A tyrosine at the very end of a helix, just before a glycine leads into a loop, is the landmark of this site on an OmpA family protein from Fibrobacter sp. The binder is a 63-residue minibinder. All structures here are computed, and every verdict on binding is a prediction drawn from a modelled interface, not a measurement.

Target: MTKHMTLMWVAIAVASLALAGCQKKVTKVEPIPEPPPPVVIEEPEPPPPPPPEPVVEDITGRLNELLLPLYFDFDRSDLKQEAISRLEMLASFLRDHPSVRLMAQGHADERGSSEYNMGLGENRSKSARSYLISYGISADRLEVTSYGEERLASFNCSEDDYCHGQNRRVDWQILAK

Starting binder: MSKAEEEYEKMAKFYEEYEKKYGKEAVEENLKELEKAIKEDGDFISEGFEEILEKLKEKFINR

Predicted structure:
């Protein structure tokens, strides 16, 4: 470390004092303390987690089986028999599990205008919800929305009605268990 | 029996058991909520559903 010290040994009487004055410039180093401490903010305030929910898996597994999509015919929002059969079972489950809340999400295939298909999806989700209400499920447990043609499950259907049929559906989202 | 009559009979049986479990007021409240949903959302549930609702109201509310 003393490489330049050796060189300066010869002019020590003068250079030393001059370096003291120059040193006032910054130099290098690091006296910079780390500033402040951080921060107290580093403790994220994690809200306490909600109490753990003990037995959720059995309910979730059963519920997911009941929440397979409901399918509709072209340009229709009335429930087909197979949708009715599933909704009967879902209604029974919902009566037995009053904490469960769902959102019905209506969809259309891509044919027609986006505005028309938004309304068609809305009517489909409302049909499913009203059926559940008819079997004793409170309306406030059931939200509805529509995605129209914006969330296709099957793409590039062209003239293939089976392909389009995959999009004419109501999906479900679990809002609470 | 027609599909609408079958559905009415299933729903009437459901509401008889529902009344035994939760009382008459619970049945009336649910049928009013259903009527409100149909009026606001429209008639997309199934063919003839409004007739089913009127029969249920006659049996469980207007008795």

That tyrosine is the target's Y135. The binder's first helix lies against it, while the second helix and the following loop reach along the target's helix toward K126. Each variant is made from the current lead, initially the starting binder, and compared with it. Edits always refer to binder residues.

## Variant 1: the first helix

Is K3H+M11V+F14V likely to harm binding?

Result: Yes, it is predicted to be harmful. In the lead, the binder's M11 rests on the target's S134 and Y135, and F14 covers R95, Y135 and G136, while K3 only grazes Q81. The variant has no reliable pose. Short valines may leave this surface uncovered, though no single edit can be blamed.

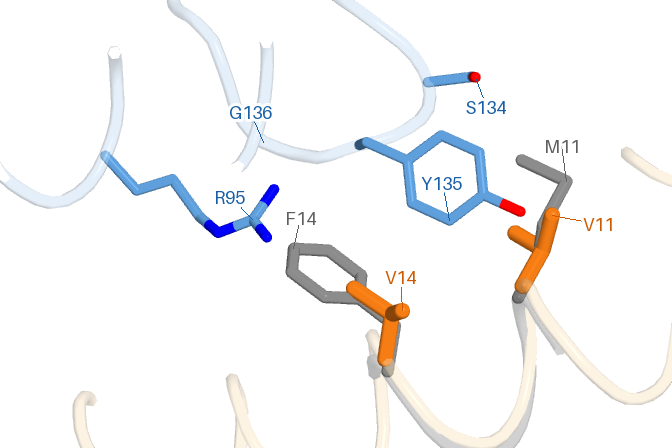
F14V and M11V overlaid on the earlier pose near R95, S134, Y135 and G136, with old side chains gray, new ones orange and target residues blue. Dashes in these pictures mark polar contacts in a single prediction; some don't hold up in repeat predictions, and the text doesn't count them.

## Variant 2: arginines and a leucine

Does K10R+L34R+F49L do anything to binding?

Result: Yes, it greatly weakens predicted binding, and the pose becomes uncertain. K10 normally forms a salt bridge with the target's E88, L34 sits against I133 and S134, and F49 brushes S134. K10R keeps its charge, so the likelier culprit is L34R, which brings a long, charged side chain into a greasy contact.

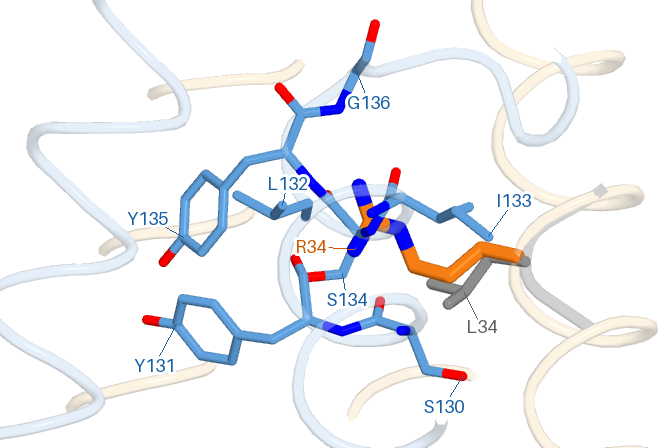
L34R overlaid on the earlier pose beside target residues S130 to G136.

## Variant 3: polar contacts

Does E7D+K10Q+Y15W outperform the current lead?

Result: No, it is predicted to underperform badly, with no dependable pose. In the lead, E7 hydrogen-bonds to the target's Y135, K10 pairs with E88, and Y15 hydrogen-bonds to the S134 backbone. The edits shorten the first, neutralize the second and remove the hydroxyl of the third, so any could contribute.

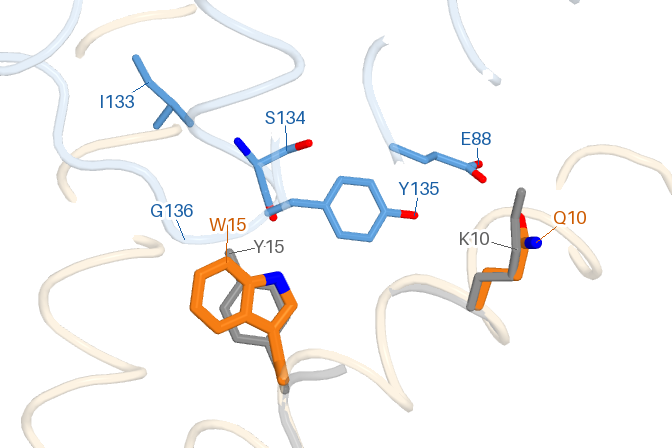
K10Q and Y15W overlaid on the earlier pose near target residues E88, S134 and Y135.

## Variant 4: helix and loop

What is the expected effect of K3N+F14W+F44M?

Result: It is expected to diminish binding sharply. The model cannot place it with confidence. Tryptophan may be too bulky for the spot F14 fills by the target's G136. However, the edits also alter the marginal K3 and the loop residue F44, whose backbone hydrogen-bonds to the target's S127.

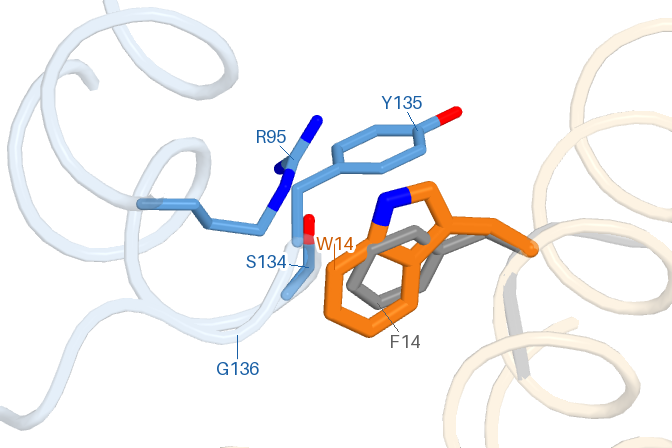
F14W overlaid on the earlier pose near target residues R95, Y135 and G136.

## Variant 5: position 14 alone

Is F14L likely to harm binding?

Result: Yes, the predicted harm is large. This edit alone leaves the pose unresolved. Leucine is still hydrophobic, so greasiness seems insufficient here. A flat ring of phenylalanine's size probably fits across the target's R95, Y135 and G136 in a way that branched or larger side chains do not.

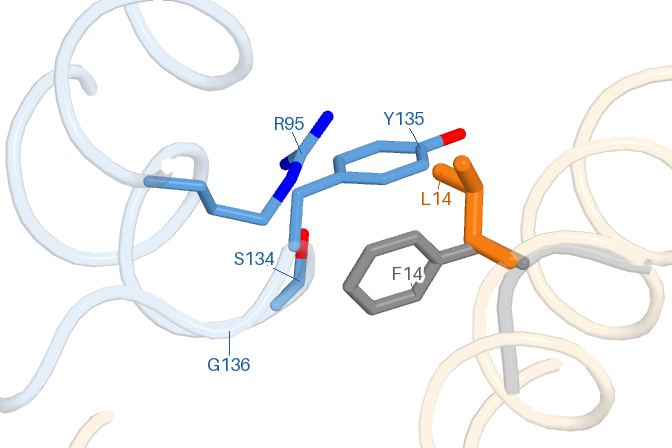
F14L overlaid on the earlier pose near target residues R95, Y135 and G136.

## Variant 6: both ends of the site

Does F14N+D41S+F44Y change binding at all?

Result: Yes, predicted binding is much weaker, and no trustworthy pose emerges. D41S gives up the charge that pairs with the target's K126 and R129, and F44Y adds a hydroxyl in the loop. Losing the F14 ring could be enough to explain the drop, so little can be concluded about the other edits.

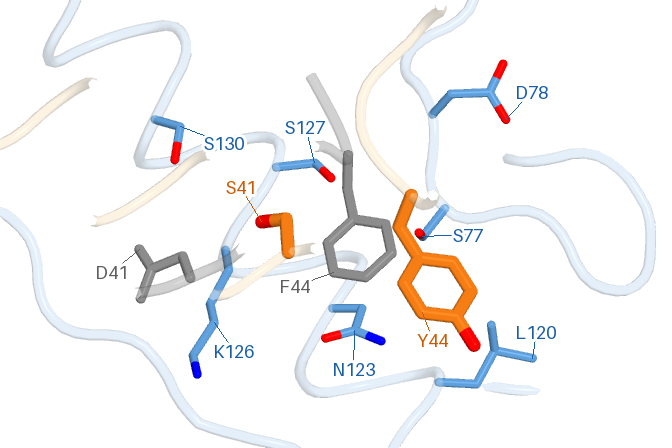
F44Y and D41S with target residues including N123, K126, S127 and S130.

## Variant 7: both helices

Does M11V+Y15M+D41Q outperform the current lead?

Result: No, it is predicted to underperform. V11 keeps contact with the target's Y135 but loses S134, and M15 merely skims S134 where tyrosine bonded to its backbone. Q41 exchanges the salt bridges for hydrogen bonds to S127 and S130. Smaller contacts shift elsewhere too, but the looser hold on S134 is a plausible cause.

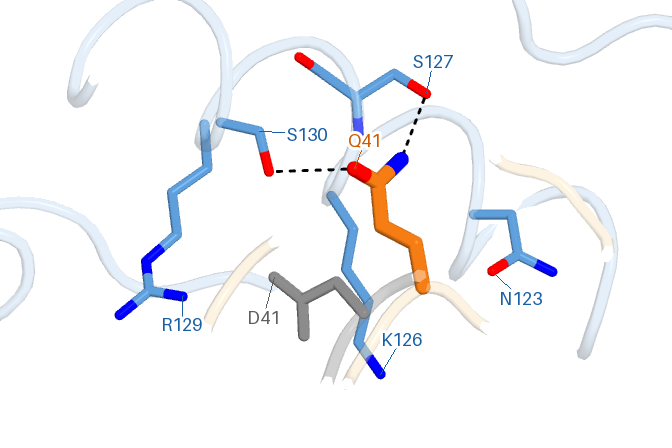
D41Q with target residues K126, S127, R129 and S130.

## Variant 8: position 43 alone

What effect is D43F expected to have?

Result: It is expected to make little or no difference. Neither aspartate nor phenylalanine at this loop position keeps a lasting contact with the target, which probably explains why so large a chemical change matters so little. The starting binder remains the lead.

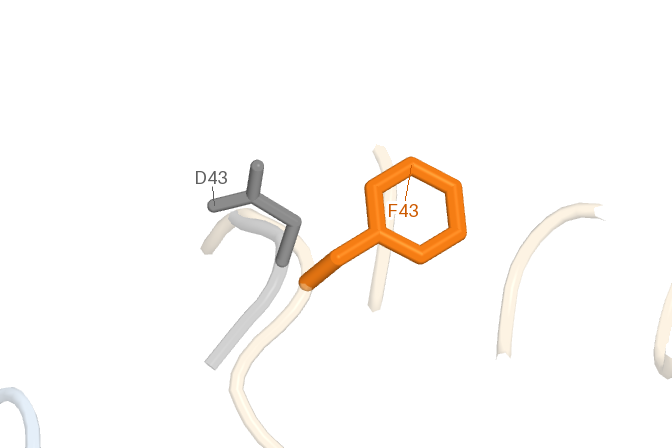
D43F, with no target residue close enough to be drawn.

## Variant 9: position 11 alone

Is M11Y likely to harm binding?

Result: No, it is predicted to be highly beneficial. Like methionine, tyrosine lies against the target's S134 and Y135, but it also hydrogen-bonds to S134. A rigid ring with a polar tip seems well suited to this partly polar surface. Elsewhere, the binder's Y18 gains a hydrogen bond to the G136 backbone and F44 settles against S127, while E7 loses its bond to Y135. This variant becomes the current lead.

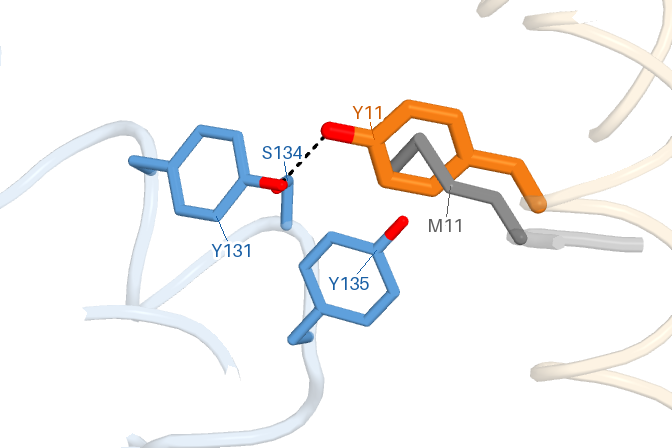
M11Y with target residues Y131, S134 and Y135.

## Variant 10: positions 10, 11 and 33

Does K10Y+Y11S+E33Q do anything to binding?

Result: Yes, it severely weakens predicted binding, leaving no convincing pose. K10Y removes the partner of the target's E88, and serine at 11 keeps a hydroxyl but lacks the ring's reach and surface. Glutamine could in principle preserve E33's hydrogen bonds to S138 and the A139 backbone, making the first two edits the likelier causes.

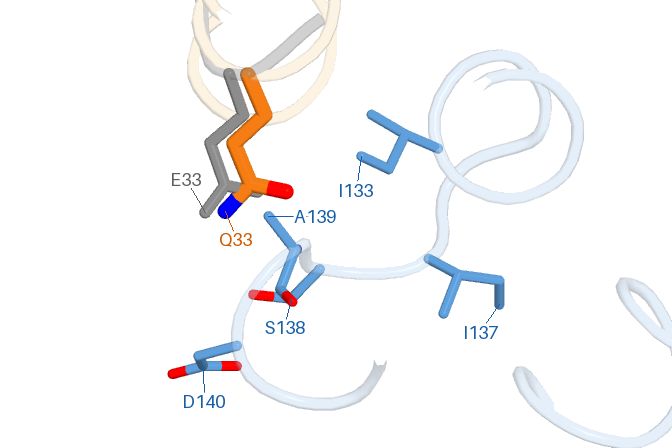
E33Q overlaid on the earlier pose near target residues S138, A139 and D140.

## Variant 11: second helix and loop

Does E33D+D41Q+D43F outperform the current lead?

Result: Yes, it is predicted to outperform it. The shorter D33 loses the bond to the target's S138, but keeps the one to the A139 backbone and nestles against A139. Q41 stays against K126 and trades its salt bridges for a hydrogen bond to S130. F43 now lies on N123 and S127, taking over contacts that F44 loses.

D43F was neutral earlier, and D41Q appeared in a losing variant, so their value may depend on their surroundings. No edit can take sole credit, and all three enter the lead.

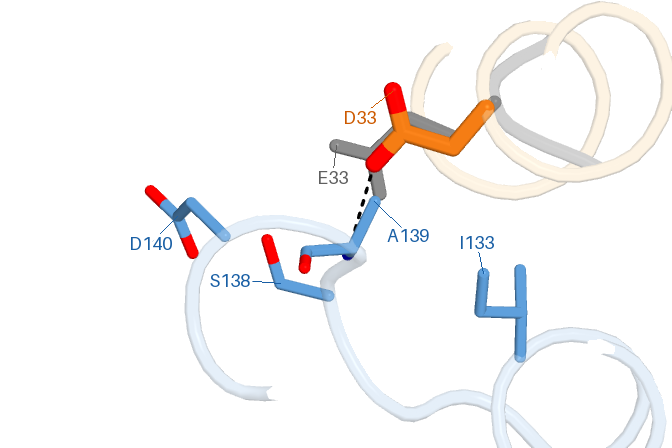
E33D with target residues I133, S138, A139 and D140.

## Variant 12: position 40 alone

What is the expected effect of E40M?

Result: It is expected to diminish binding greatly, and the pose is no longer secure. E40 hardly reaches the target's K126, so the contacts do not explain the size of the loss. Its negative charge might help near K126 and R129, but that is conjecture.

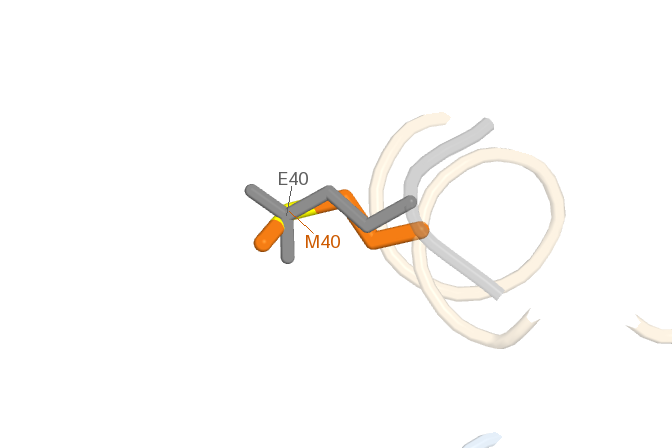
E40M overlaid on the earlier pose, with no target residue close enough to be drawn.

## Variant 13: glycines and a lysine

Is Y11G+N30G+I45K likely to harm binding?

Result: Yes, severe harm is predicted, with no reliable placement. The glycines remove the Y11 ring and the N30 amide, which hydrogen-bonds to the target's I133 backbone. Glycine also tends to destabilize helices. I45K puts a charge where isoleucine rests on S130 and Y131. Their separate costs are unknown.

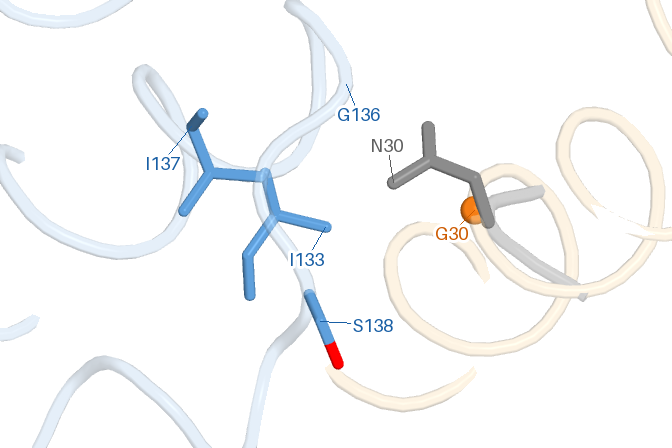
N30G overlaid on the earlier pose near target residues I133, G136 and S138.

## Variant 14: aliphatic side chains

Does Y11L+L34V+Q41L change binding at all?

Result: Yes, predicted binding falls steeply, and the pose is uncertain. Leucines cannot make the side-chain hydrogen bonds that Y11 and Q41 offer the target's S134 and S130. Valine may also be too short to replace L34 against I133 and S134.

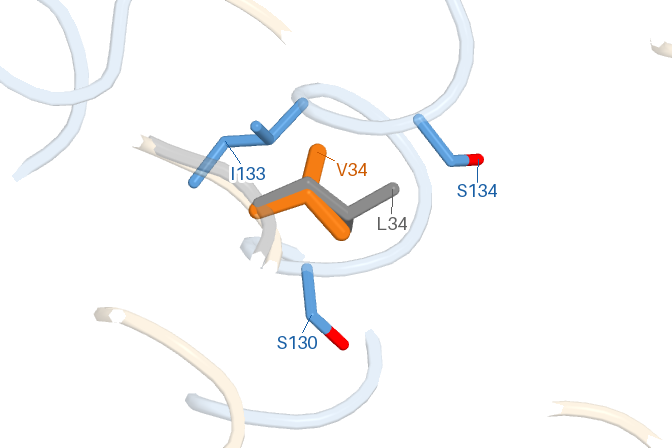
L34V overlaid on the earlier pose near target residues S130, I133 and S134.

## Variant 15: aromatic side chains

Does Y11F+A37Y+E40Y outperform the current lead?

Result: No, it is predicted to do far worse and cannot be placed confidently. Y11F removes the hydroxyl available to the target's S134, but this is no clean test of that bond. A37Y adds bulk where alanine just reaches R129 and I133, and E40 has already proved sensitive on its own.

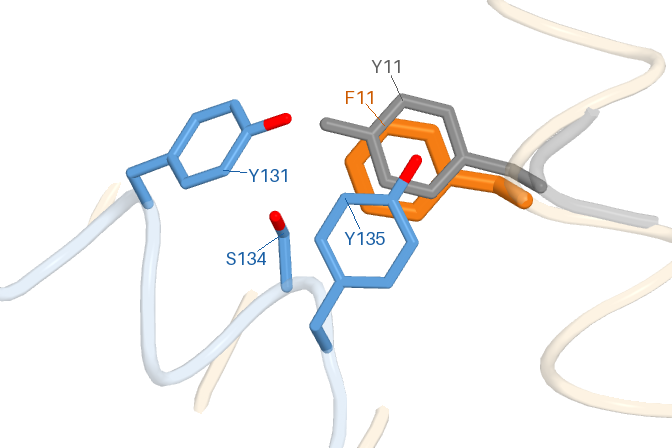
Y11F overlaid on the earlier pose near target residues Y131, S134 and Y135.

## Variant 16: positions 14, 18 and 40

What effect is F14L+Y18N+E40I expected to have?

Result: It is expected to diminish binding sharply, with no settled pose. F14 and Y18 both lie against the target's R95 and G136, and both rings are removed. Since single edits at 14 and 40 were already costly in the predictions, the role of Y18N remains unclear.

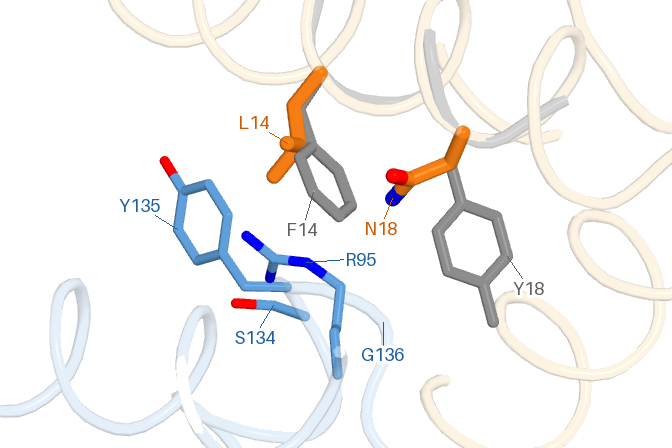
F14L and Y18N overlaid on the earlier pose near target residues R95, Y135 and G136.

## Variant 17: positions 18, 38 and 39

Is Y18F+I38L+K39E likely to harm binding?

Result: No, it is predicted to be beneficial. F18 stays against the target's R95 and G136 without tyrosine's hydrogen bond to the G136 backbone, suggesting that this bond is dispensable. L38 lightly touches S130, where isoleucine had no lasting contact, and position 39 stays clear of the target. These contacts do not clearly explain the gain. All three edits are kept.

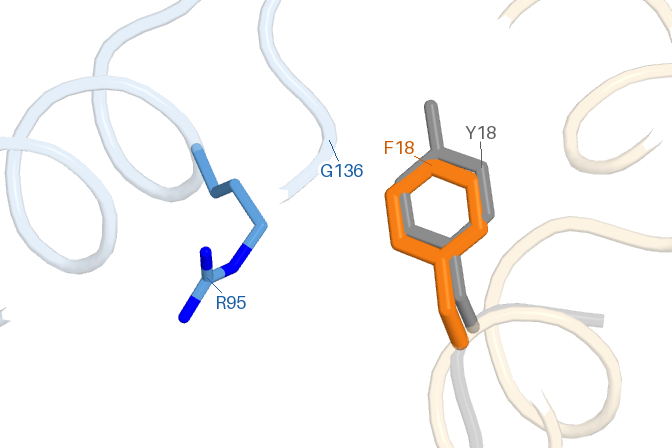
Y18F with target residues R95 and G136.

## What this target wants

The best design is variant 17, carrying M11Y+Y18F+E33D+I38L+K39E+D41Q+D43F. Its modelled interface is confident, and its predicted binding is far better than the starting binder's.

Final binder: MSKAEEEYEKYAKFYEEFEKKYGKEAVEENLKDLEKALEEQGFFISEGFEEILEKLKEKFINR

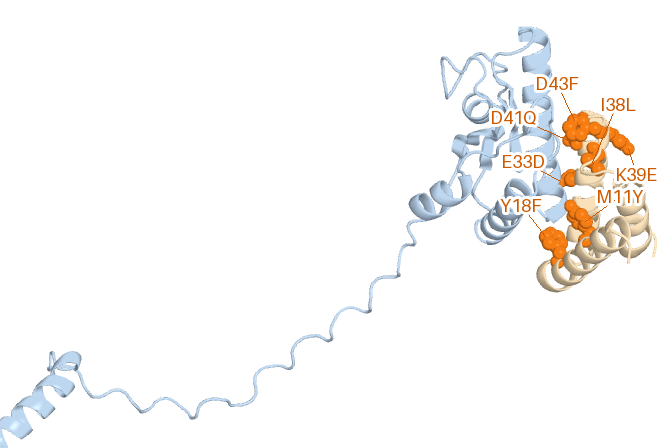
The whole final complex, with the target pale blue, the binder pale orange and side chains that differ from the start as orange spheres.

The predictions favor aromatic rings from the binder's first helix around the target's S134, Y135, G136 and R95. The firmest evidence, from single edits, supports tyrosine at 11 and phenylalanine at 14. Y15 adds a hydrogen bond to the S134 backbone, F18 extends the packing, and the flanking K10 and K21 pair with the target's E88 and D96.

Further along, the favored design combines hydrophobic L34, F43 and I45 against the target's helix with polar N30, D33 and Q41, which bond to the I133 backbone, the A139 backbone and S130, respectively. These preferences are less certain because the supporting variants change several positions together.

The predictions argue against replacing F14 or E40, even though E40 scarcely meets the target. More tentatively, they discourage small or aliphatic side chains at 11, losing the positive charge at 10 or the tyrosine at 15, and placing charges at the packing positions 34 and 45.